Side-chain edits to a helical minibinder for a Burkholderiales globin

A binder for this site has to cover a largely hydrophobic groove while accommodating the tyrosines, histidines and charged side chains in and around it. Burying nonpolar surface is generally favorable, but polar groups that lose their water need new partners. The target is a globin domain-containing protein from Burkholderiales, and the binder is a 64-residue design with two helices. All structures and outcomes here are computed: a model's assessment of each interface stands in for laboratory measurement.

Target sequence: MSPEQIHLVRQSFAQVAPVAAQAGALFYAKLFARDPAIQGLFESSDMHMQARKLLDMIGNAVRLLDHPERLDPALRSLGQRHTGYGVQAAHYDTVGAALLETLSDALGGTFTPATREAWTAMYSHVARTMQAGATLPH

Starting binder: MAREILKRLWRDYDEVDRMYERAREESGGSEEDDELIEYLTLLRGFIQLEIAAQAKAVREEEEQ

The two are predicted to dock like this:
Amino acid sequence: MSPEQIHLVRQSFAQVAPVAAQAGALFYAKLFARDPAIQGLFESSDMHMQARKLLDMIGNAVRLLDHPERLDPALRSLGQRHTGYGVQAAHYDTVGAALLETLSDALGGTFTPATREAWTAMYSHVARTMQAGATLPH
Amino acid sequence: MAREILKRLWRDYDEVDRMYERAREESGGSEEDDELIEYLTLLRGFIQLEIAAQAKAVREEEEQ
């Protein structure tokens, strides 16, 4: 990611932070809208708490974008750890699309094409770095 | 199959969430404590995304 893209991601996330609980709830609403029965698989979970914790993770990742010496090793470790779950890549793509759509709705007109490209670049970096960790021998 | 993976993900989510809470409670504010909390936040959040992805897989399998 370029320094300009890192700036765009941080600037736009700062606009989401005051409404982070609403943005997180919107993400899960978009996830459930295609199939409401998915919501039952989140059974006893407090969705407000899930939403806040997810946004905490995104905020940490955004903060670390200019610290690749800390971010990239953590992502590789996460990728290696996650190969044991067997979760399909196509379902990750669906989740990523829901995240971008959530940002688009939350930011409205300030989610410019350049800002959207910056978030897409962040997601691509995360995915590639986790895949690099997942392909490590053993 | 898909439900078994989802059950493991929820167990791991709960374990990491407990580790996060303990790290927050025990933190003295050191750089090492902050880095642990950062890592656990990332790990918990990525498990949340995997749970979302796996929930879709469970629904697809059960619709078959």
């Amino acid at each position: 990611m370029s320094p300009e893209q890192i700036h765009l991601v941080r600037q736009s996330f700062a606009q989401v932070a005051p409404v982070a609980a609403q943005a997180g709830a919107l993400f899960y609403a978009k996830l459930f809208a295609r199939d409401p029965a998915i919501q039952g698989l989140f059974e006893s979970s407090d969705m407000h708490m899930q939403a806040r914790k997810l946004l905490d993770m995104i905020g940490n990742a955004v903060r670390l974008l200019d610290h690749p010496e800390r971010l990239d090793p953590a992502l590789r470790s996460l990728g290696q750890r996650h190969t044991g779950y067997g979760v399909q890549a196509a379902h990750y793509d669906t989740v990523g699309a829901a995240l971008l759509e959530t940002l688009s709705d939350a930011l409205g007109g300030t989610f410019t094409p350049a800002t959207r490209e910056a978030w897409t670049a962040m997601y691509s970096h995360v995915a590639r770095t986790m895949q690099a960790g997942a392909t490590l021998p053993h | 199959m898909a439900r078994e993976i989802l059950k493991r993900l929820w167990r791991d989510y709960d374990e990491v969430d407990r580790m996060y809470e303990r790290a927050r409670e025990e933190s003295g504010g050191s750089e090492e404590d902050d880095e642990l909390i950062e890592y656990l936040t990332l790990l918990r959040g990525f498990i949340q995304l995997e749970i979302a992805a796996q929930a879709k897989a469970v629904r697809e399998e059960e619709e078959q």

In the starting model, the binder's second helix runs along the groove, setting Leu42, Phe46 and Leu49 against target residues that include Leu54, Met57, Ala61 and Leu75. The first helix lies alongside, reaching the target's Leu41, Phe42, Gln50 and Tyr85. Each variant is built on the best design so far, called the template, and compared with it. Edits always refer to the binder.

1. D12I scores about level with the template. Asp12, on the first helix, rests against the target's Tyr85 and hydrogen bonds to it, whereas isoleucine touches the target's His82. The binder's Glu38 also gains a salt bridge to the target's Arg63. Either the hydrogen bond contributes little or the new contacts offset its loss. The edit is not kept.

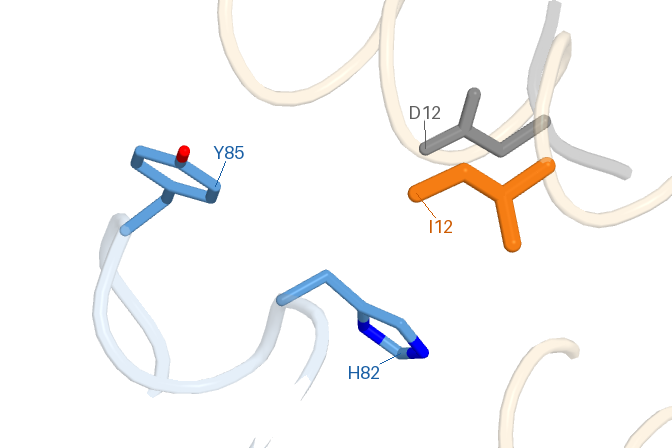
D12I beside the target's His82 and Tyr85, with the old side chain in gray, the new one in orange and target residues in blue. The close-ups each come from a single predicted structure, whose polar contacts are dashed; the text counts only contacts that most of the models share.

2. With G45I, the modelled interaction gets much weaker. Gly45, on the second helix, only grazes the target's Leu54 and Met57, and the variant cannot be placed reliably on the target. A likely explanation is that the helix lies too close to the groove here to admit a branched side chain. Glycine stays.

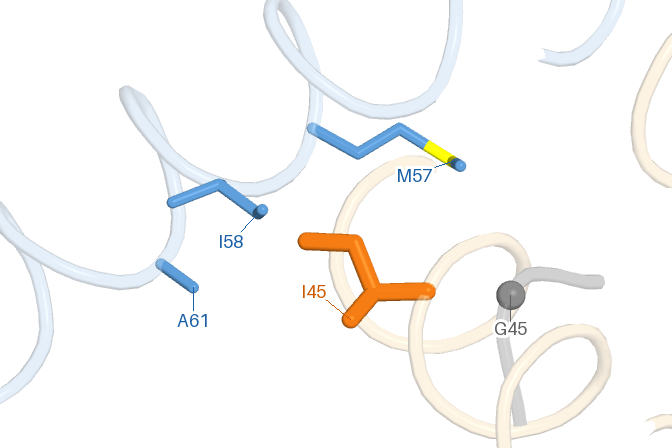
G45I with the target's Met57, Ile58 and Ala61.

3. R44D+Q54Y+R59F scores far below the template and is dropped. Along the second helix, Arg44 lies against the target's like-charged Lys53, Gln54 brushes its Val87, and Arg59 pairs with its Asp35 while covering its Ala37 and Ile38. The variant yields no dependable binding geometry. Losing the salt bridge could outweigh any relief of repulsion at position 44, but the three effects cannot be separated.

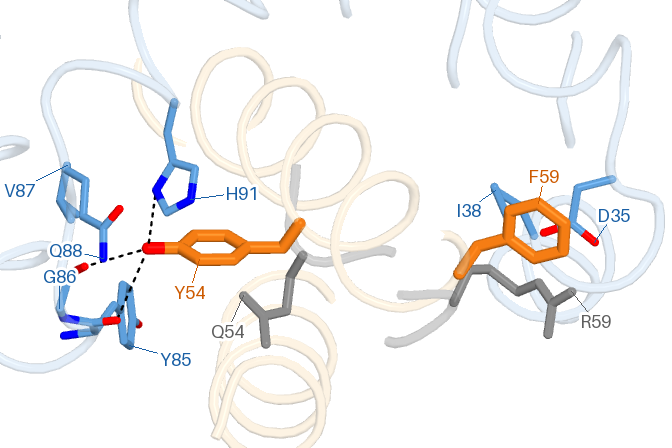
R59F and Q54Y with target residues including Asp35, Ile38, Tyr85 and Val87.

4. Q48F is predicted to bind more weakly. Gln48, midway along the second helix, hydrogen bonds to the side chain of the target's Gln50 and to the target backbone at Gln50 and Leu54. Phenylalanine fits among the target's Tyr28, Phe42, Gln50 and Leu54 but cannot make those bonds, and the binder's Arg8 and Tyr13 lose hydrogen bonds too. This pocket appears to value a polar partner over added bulk. The template is unchanged.

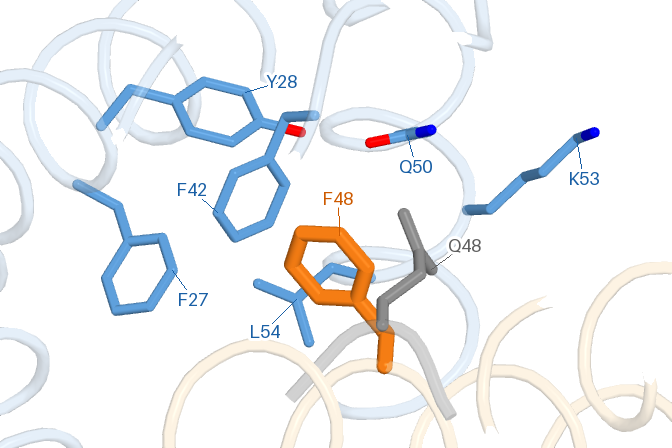
Q48F among target residues including Tyr28, Phe42, Gln50 and Leu54.

5. Q48D is predicted to bind more tightly. Aspartate gives up glutamine's bonds to the target backbone, stays in touch with the target's Leu54, and hydrogen bonds to its Tyr28 and Gln50. A short carboxylate is a good acceptor for a tyrosine hydroxyl, which may explain why it helps where phenylalanine does not. Elsewhere the binder's Glu38 pairs with the target's Arg63, while the first helix loses contacts at the target's Gly84 and Tyr85. This variant becomes the template.

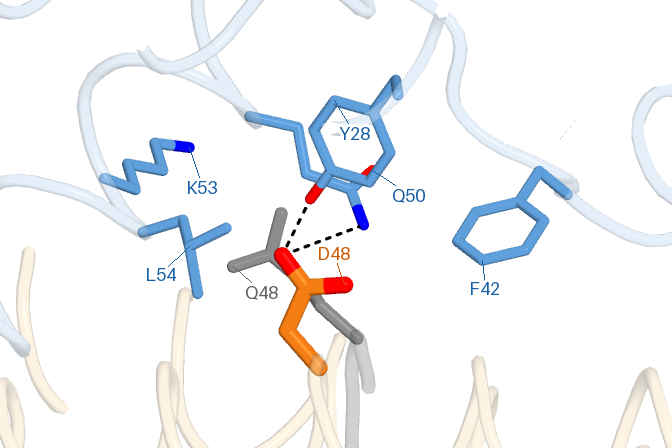
Q48D with the target's Tyr28, Phe42, Gln50, Lys53 and Leu54.

6. Y39S scores below the template and is set aside. Tyr39, early in the second helix, leans on the target's Ala74 and hydrogen bonds to its Ser77. Serine retains a hydroxyl but makes no lasting contact, presumably because it is too short to cross the gap.

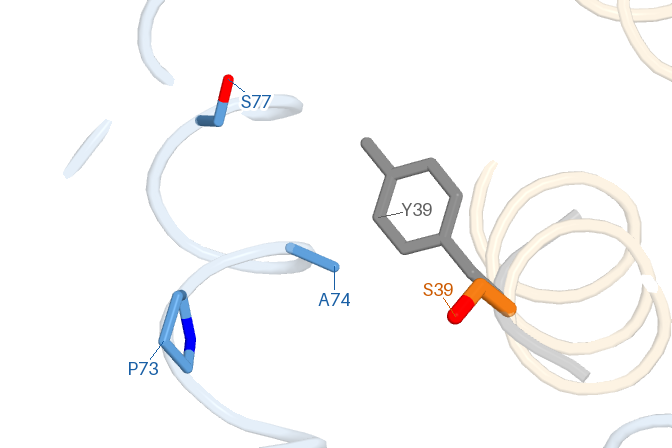
Y39S with the target's Pro73, Ala74 and Ser77.

7. R59P makes the modelled interaction much weaker. Near the end of the second helix, Arg59 forms a salt bridge with the target's Asp35 and stretches across its Ala37, Ile38 and Leu41. Proline holds none of these contacts, and the binder shifts: its Leu6 and Trp10 lose interactions with the target's Leu41, while its Leu9 and Asp12 regain the target's Tyr85. Proline also disrupts helical hydrogen bonding, so the cost may come from backbone as well as side chain. Arg59 is retained.

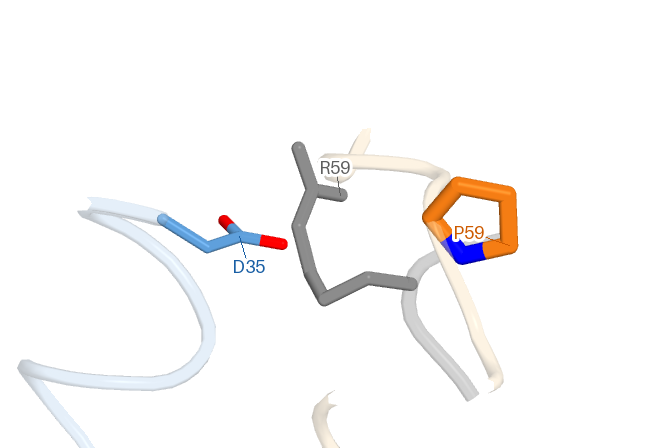
R59P near the target's Asp35, with the old binder laid onto the new pose.

8. Y39K is predicted to bind more weakly than the template. Lysine is much longer than serine, yet it too finds no stable partner in place of the target's Ala74 and Ser77. The two substitutions suggest that neither a hydroxyl nor length is enough, and that tyrosine's rigid ring both supplies contact surface and positions the hydrogen bond. Tyr39 stays.

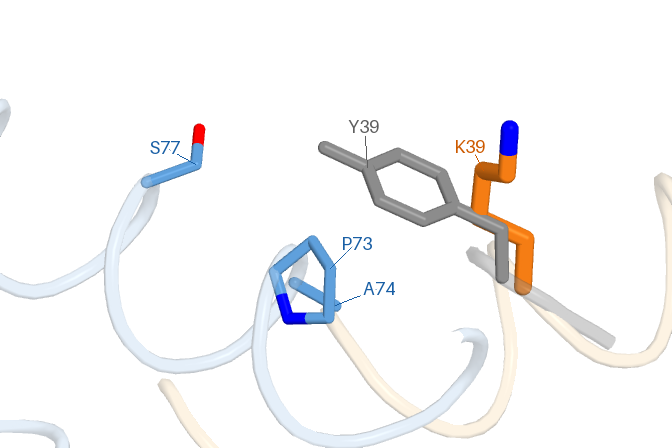
Y39K with the target's Pro73, Ala74 and Ser77.

9. With K56F, the modelled interaction gets stronger. In the template, Lys56 on the second helix touches the target's Ile38 and His91. Phenylalanine keeps both and adds the target's Leu31, Arg34, Thr94 and Val95. The gain plausibly comes from putting a hydrophobic group where a charged one faced a largely nonpolar pocket. K56F joins Q48D in the template.

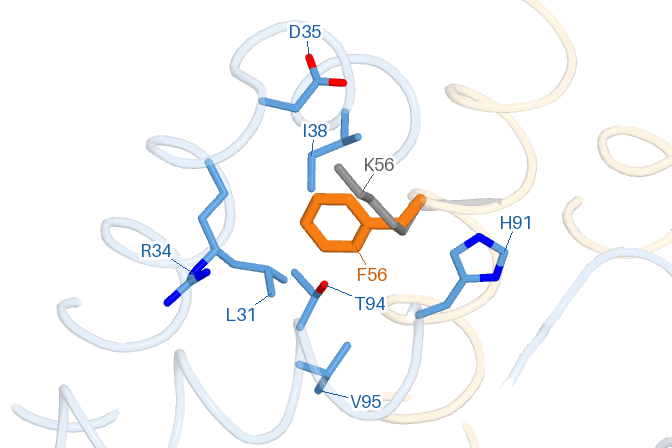
K56F among target residues including Leu31, Arg34, Ile38, His91 and Val95.

10. R44H+G45L+L49V scores far below the template. Position 44 moves from the target's Lys53 to its Met57, and the new Leu45 presses against the target's Met57 and Ile58. Val49 meets the target's Tyr92 in place of the Leu54, Met57 and Met130 that leucine reached. Bulk at position 45 may unseat the helix, as suspected for G45I, although the other edits could share the cost. None is carried forward.

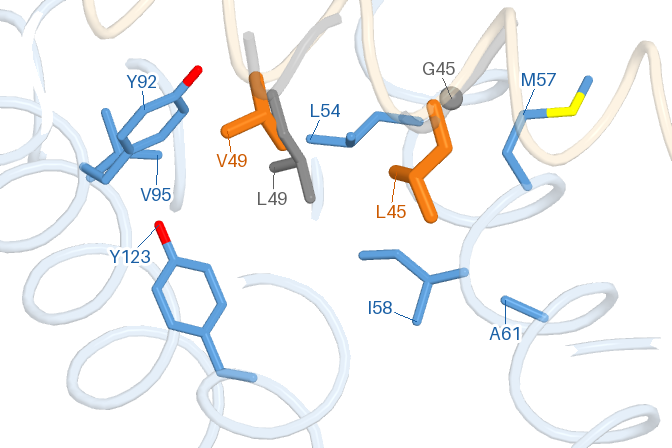
L49V and G45L with target residues including Leu54, Met57, Ile58 and Tyr92.

11. M1L+W10F+D17A is predicted to bind much more weakly and is discarded. Position 1 has no persistent contact either way. On the first helix, Trp10 hydrogen bonds to the backbone of the target's Leu41 and lies against its Phe42, Glu43, Ser44 and Gln50. Phenylalanine, smaller and lacking the indole NH, keeps only Phe42. Ala17 forfeits the salt bridge to the target's Lys53. Either loss could matter, and this variant does not distinguish them.

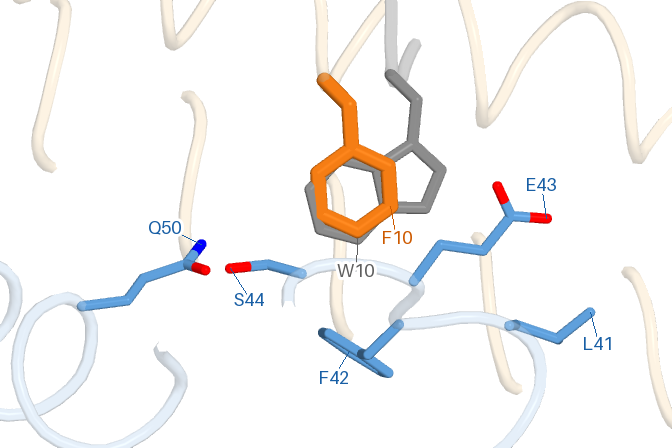
W10F with the target's Leu41, Phe42, Glu43, Ser44 and Gln50.

12. I5V+E35L+A53V scores above the template. Val5 keeps contact with the target's Tyr85 but leaves its Gly84, and Leu35 just skims the target's Arg70, where glutamate had no regular partner. On the second helix, Val53 extends alanine's contacts with the target's His91 and Tyr92 to its Val87 and Val95, and the binder's Gln54 gains a hydrogen bond to the target backbone at Tyr85. Fuller packing at position 53 is a plausible contributor, but no edit is tested alone. All three enter the template.

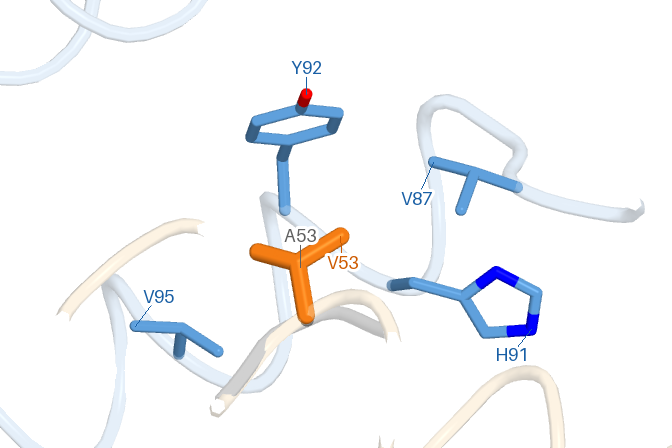
A53V with the target's Val87, His91, Tyr92 and Val95.

13. After I47A, the modelled interaction is much weaker. Both side chains at this second-helix position touch the target's Leu78. Elsewhere, the binder's Leu43 loses the target's Arg81, and the binder's Ala55 loses the target's Ile38. Alanine presumably buries less surface, but the contacts do not fully explain so large a drop. Ile47 remains.

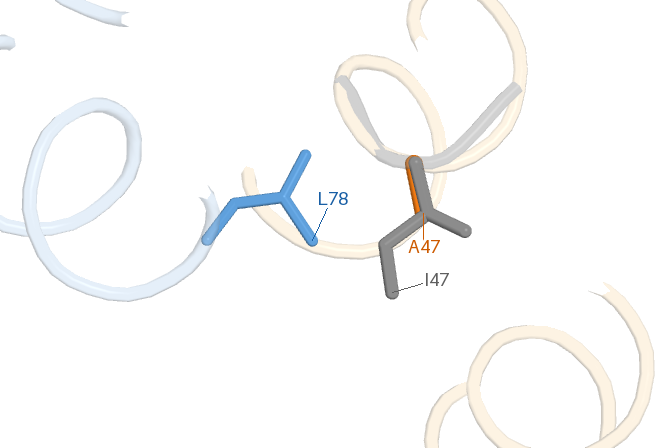
I47A beside the target's Leu78.

14. E50M scores below the template and is not kept. Glu50, on the second helix, lies against the target's Leu78 and Met130 and hydrogen bonds to its Tyr92. Methionine touches the target's His82 and Met130 without that bond, and the binder's Gln54 loses its bond to the target backbone. As at position 48, a carboxylate paired with a tyrosine seems to serve better than a hydrophobic replacement.

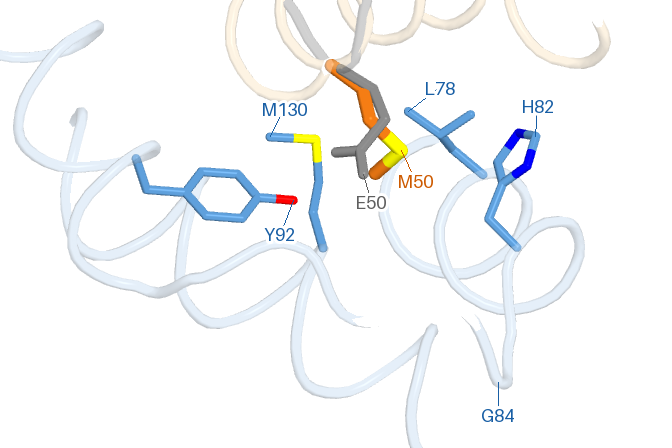
E50M with the target's Leu78, His82, Gly84, Tyr92 and Met130.

15. L42Y is predicted to bind far more weakly. Leu42 nests among the target's Asn60, Ala61, Leu71 and Ala74, whereas tyrosine reaches only the target's Leu64. The neighboring binder residues Glu38 and Tyr39 lose packing as well. The longer, polar-tipped ring probably cannot fit the recess that leucine occupies. The template keeps Leu42.

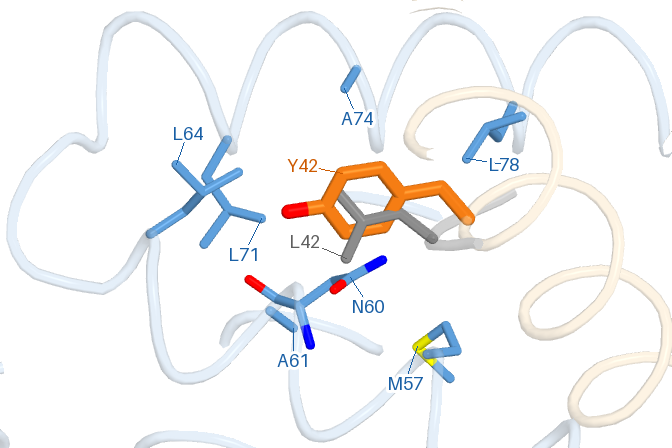
L42Y among target residues including Asn60, Ala61, Leu64, Leu71 and Ala74.

16. With R8P+R44N+F46K, the modelled interaction gets weaker. Position 8 makes only glancing contact before and after, and Asn44 removes a positive charge beside the target's Lys53 while largely withdrawing from it. Phe46 sits among the target's Met57, Leu71, Ala74, Leu75 and Val126; lysine instead touches the target's Leu75 and Met130 and hydrogen bonds to its backbone at Ser77. A charge in this nonpolar pocket and a proline in the first helix are both likely liabilities, though their shares are unknown. The edits are dropped.

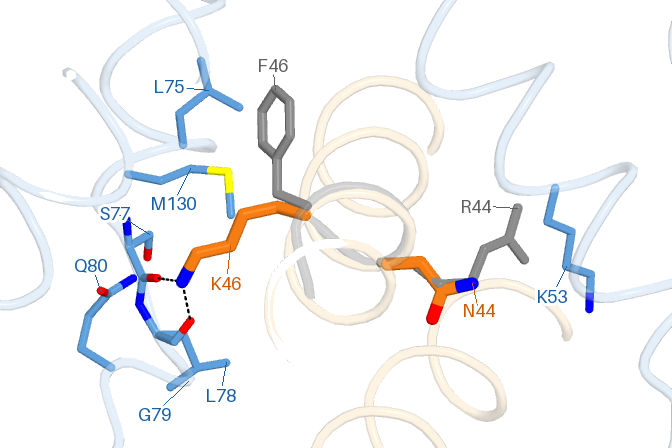
F46K and R44N with target residues including Lys53, Leu75, Ser77 and Met130.

17. F56I leaves predicted binding about the same. Isoleucine keeps the target's Ile38, His91 and Thr94 but no longer reaches its Leu31, Arg34 or Val95. Since isoleucine matches phenylalanine, which outscores lysine, hydrophobic character seems to matter more here than an aromatic ring or the breadth of contact. Phe56 stays in the template.

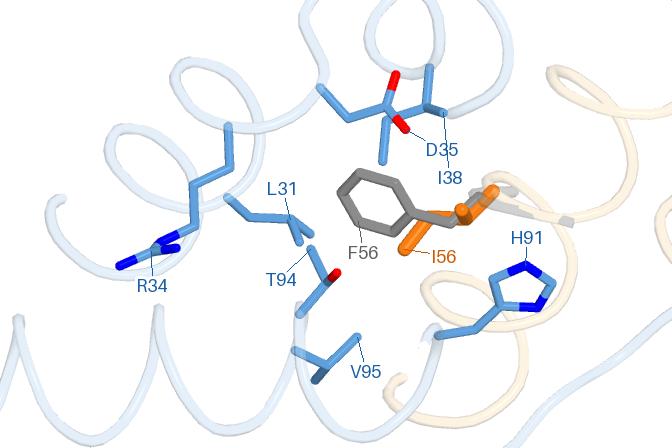
F56I among target residues including Leu31, Ile38, His91, Thr94 and Val95.

18. W10L scores far below the template and is rejected. Leucine can offer neither tryptophan's hydrogen bond to the target backbone at Leu41 nor its broad face for the adjoining loop. The binder no longer settles into a reliable position, so its new contacts cannot be read. This single edit points to Trp10 as an anchor, consistent with the variant containing W10F.

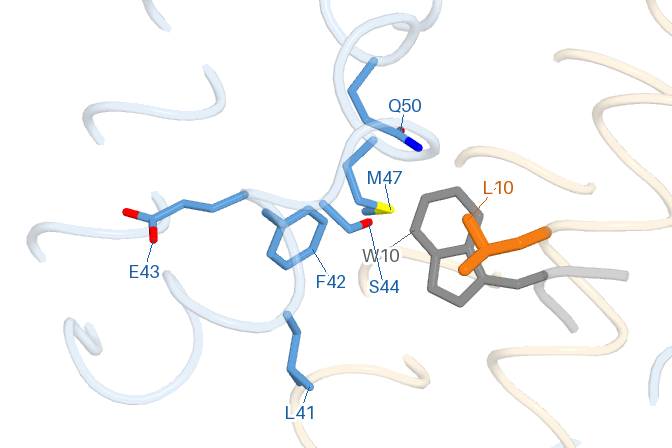
W10L with target residues including Leu41, Phe42, Glu43, Ser44 and Gln50.

The best design overall is variant 12, which carries I5V+E35L+Q48D+A53V+K56F. It scores far above the starting binder, and its interface is predicted with confidence.

Final binder: MAREVLKRLWRDYDEVDRMYERAREESGGSEEDDLLIEYLTLLRGFIDLEIAVQAFAVREEEEQ

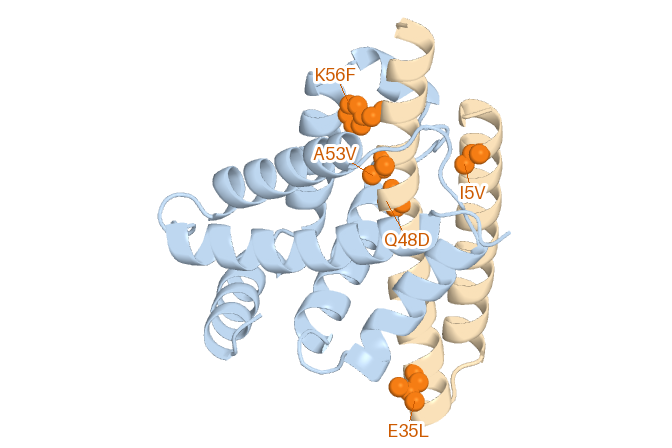
The whole final complex, with the target in pale blue, the binder in pale orange and the side chains that differ from the start as orange spheres.

The predictions favor a second helix that fits the groove closely, with glycine at binder position 45, leucine at 42, isoleucine at 47 and a hydrophobic residue, phenylalanine or isoleucine, at 56. The binder's Phe46, Leu49 and Val53 also face nonpolar target surface, although the evidence for them comes only from combined edits.

They also favor specific polar partners within that hydrophobic face: carboxylates at binder positions 48 and 50 for the target's Tyr28 and Tyr92. Around the rim, they favor the binder's Trp10 against the target's Leu41 and the following loop, its Tyr39 reaching the target's Ser77, and probably its Arg59 paired with the target's Asp35. Binder position 12 tolerates isoleucine, while the like-charge contact at position 44 remains unresolved because it is never edited alone.

The changes to avoid, on these predictions, are added bulk at binder positions 42 and 45, smaller or non-aromatic side chains at 10 and 39, truncation at 47, hydrophobic replacements at 48 and 50, and proline in the contacting helices.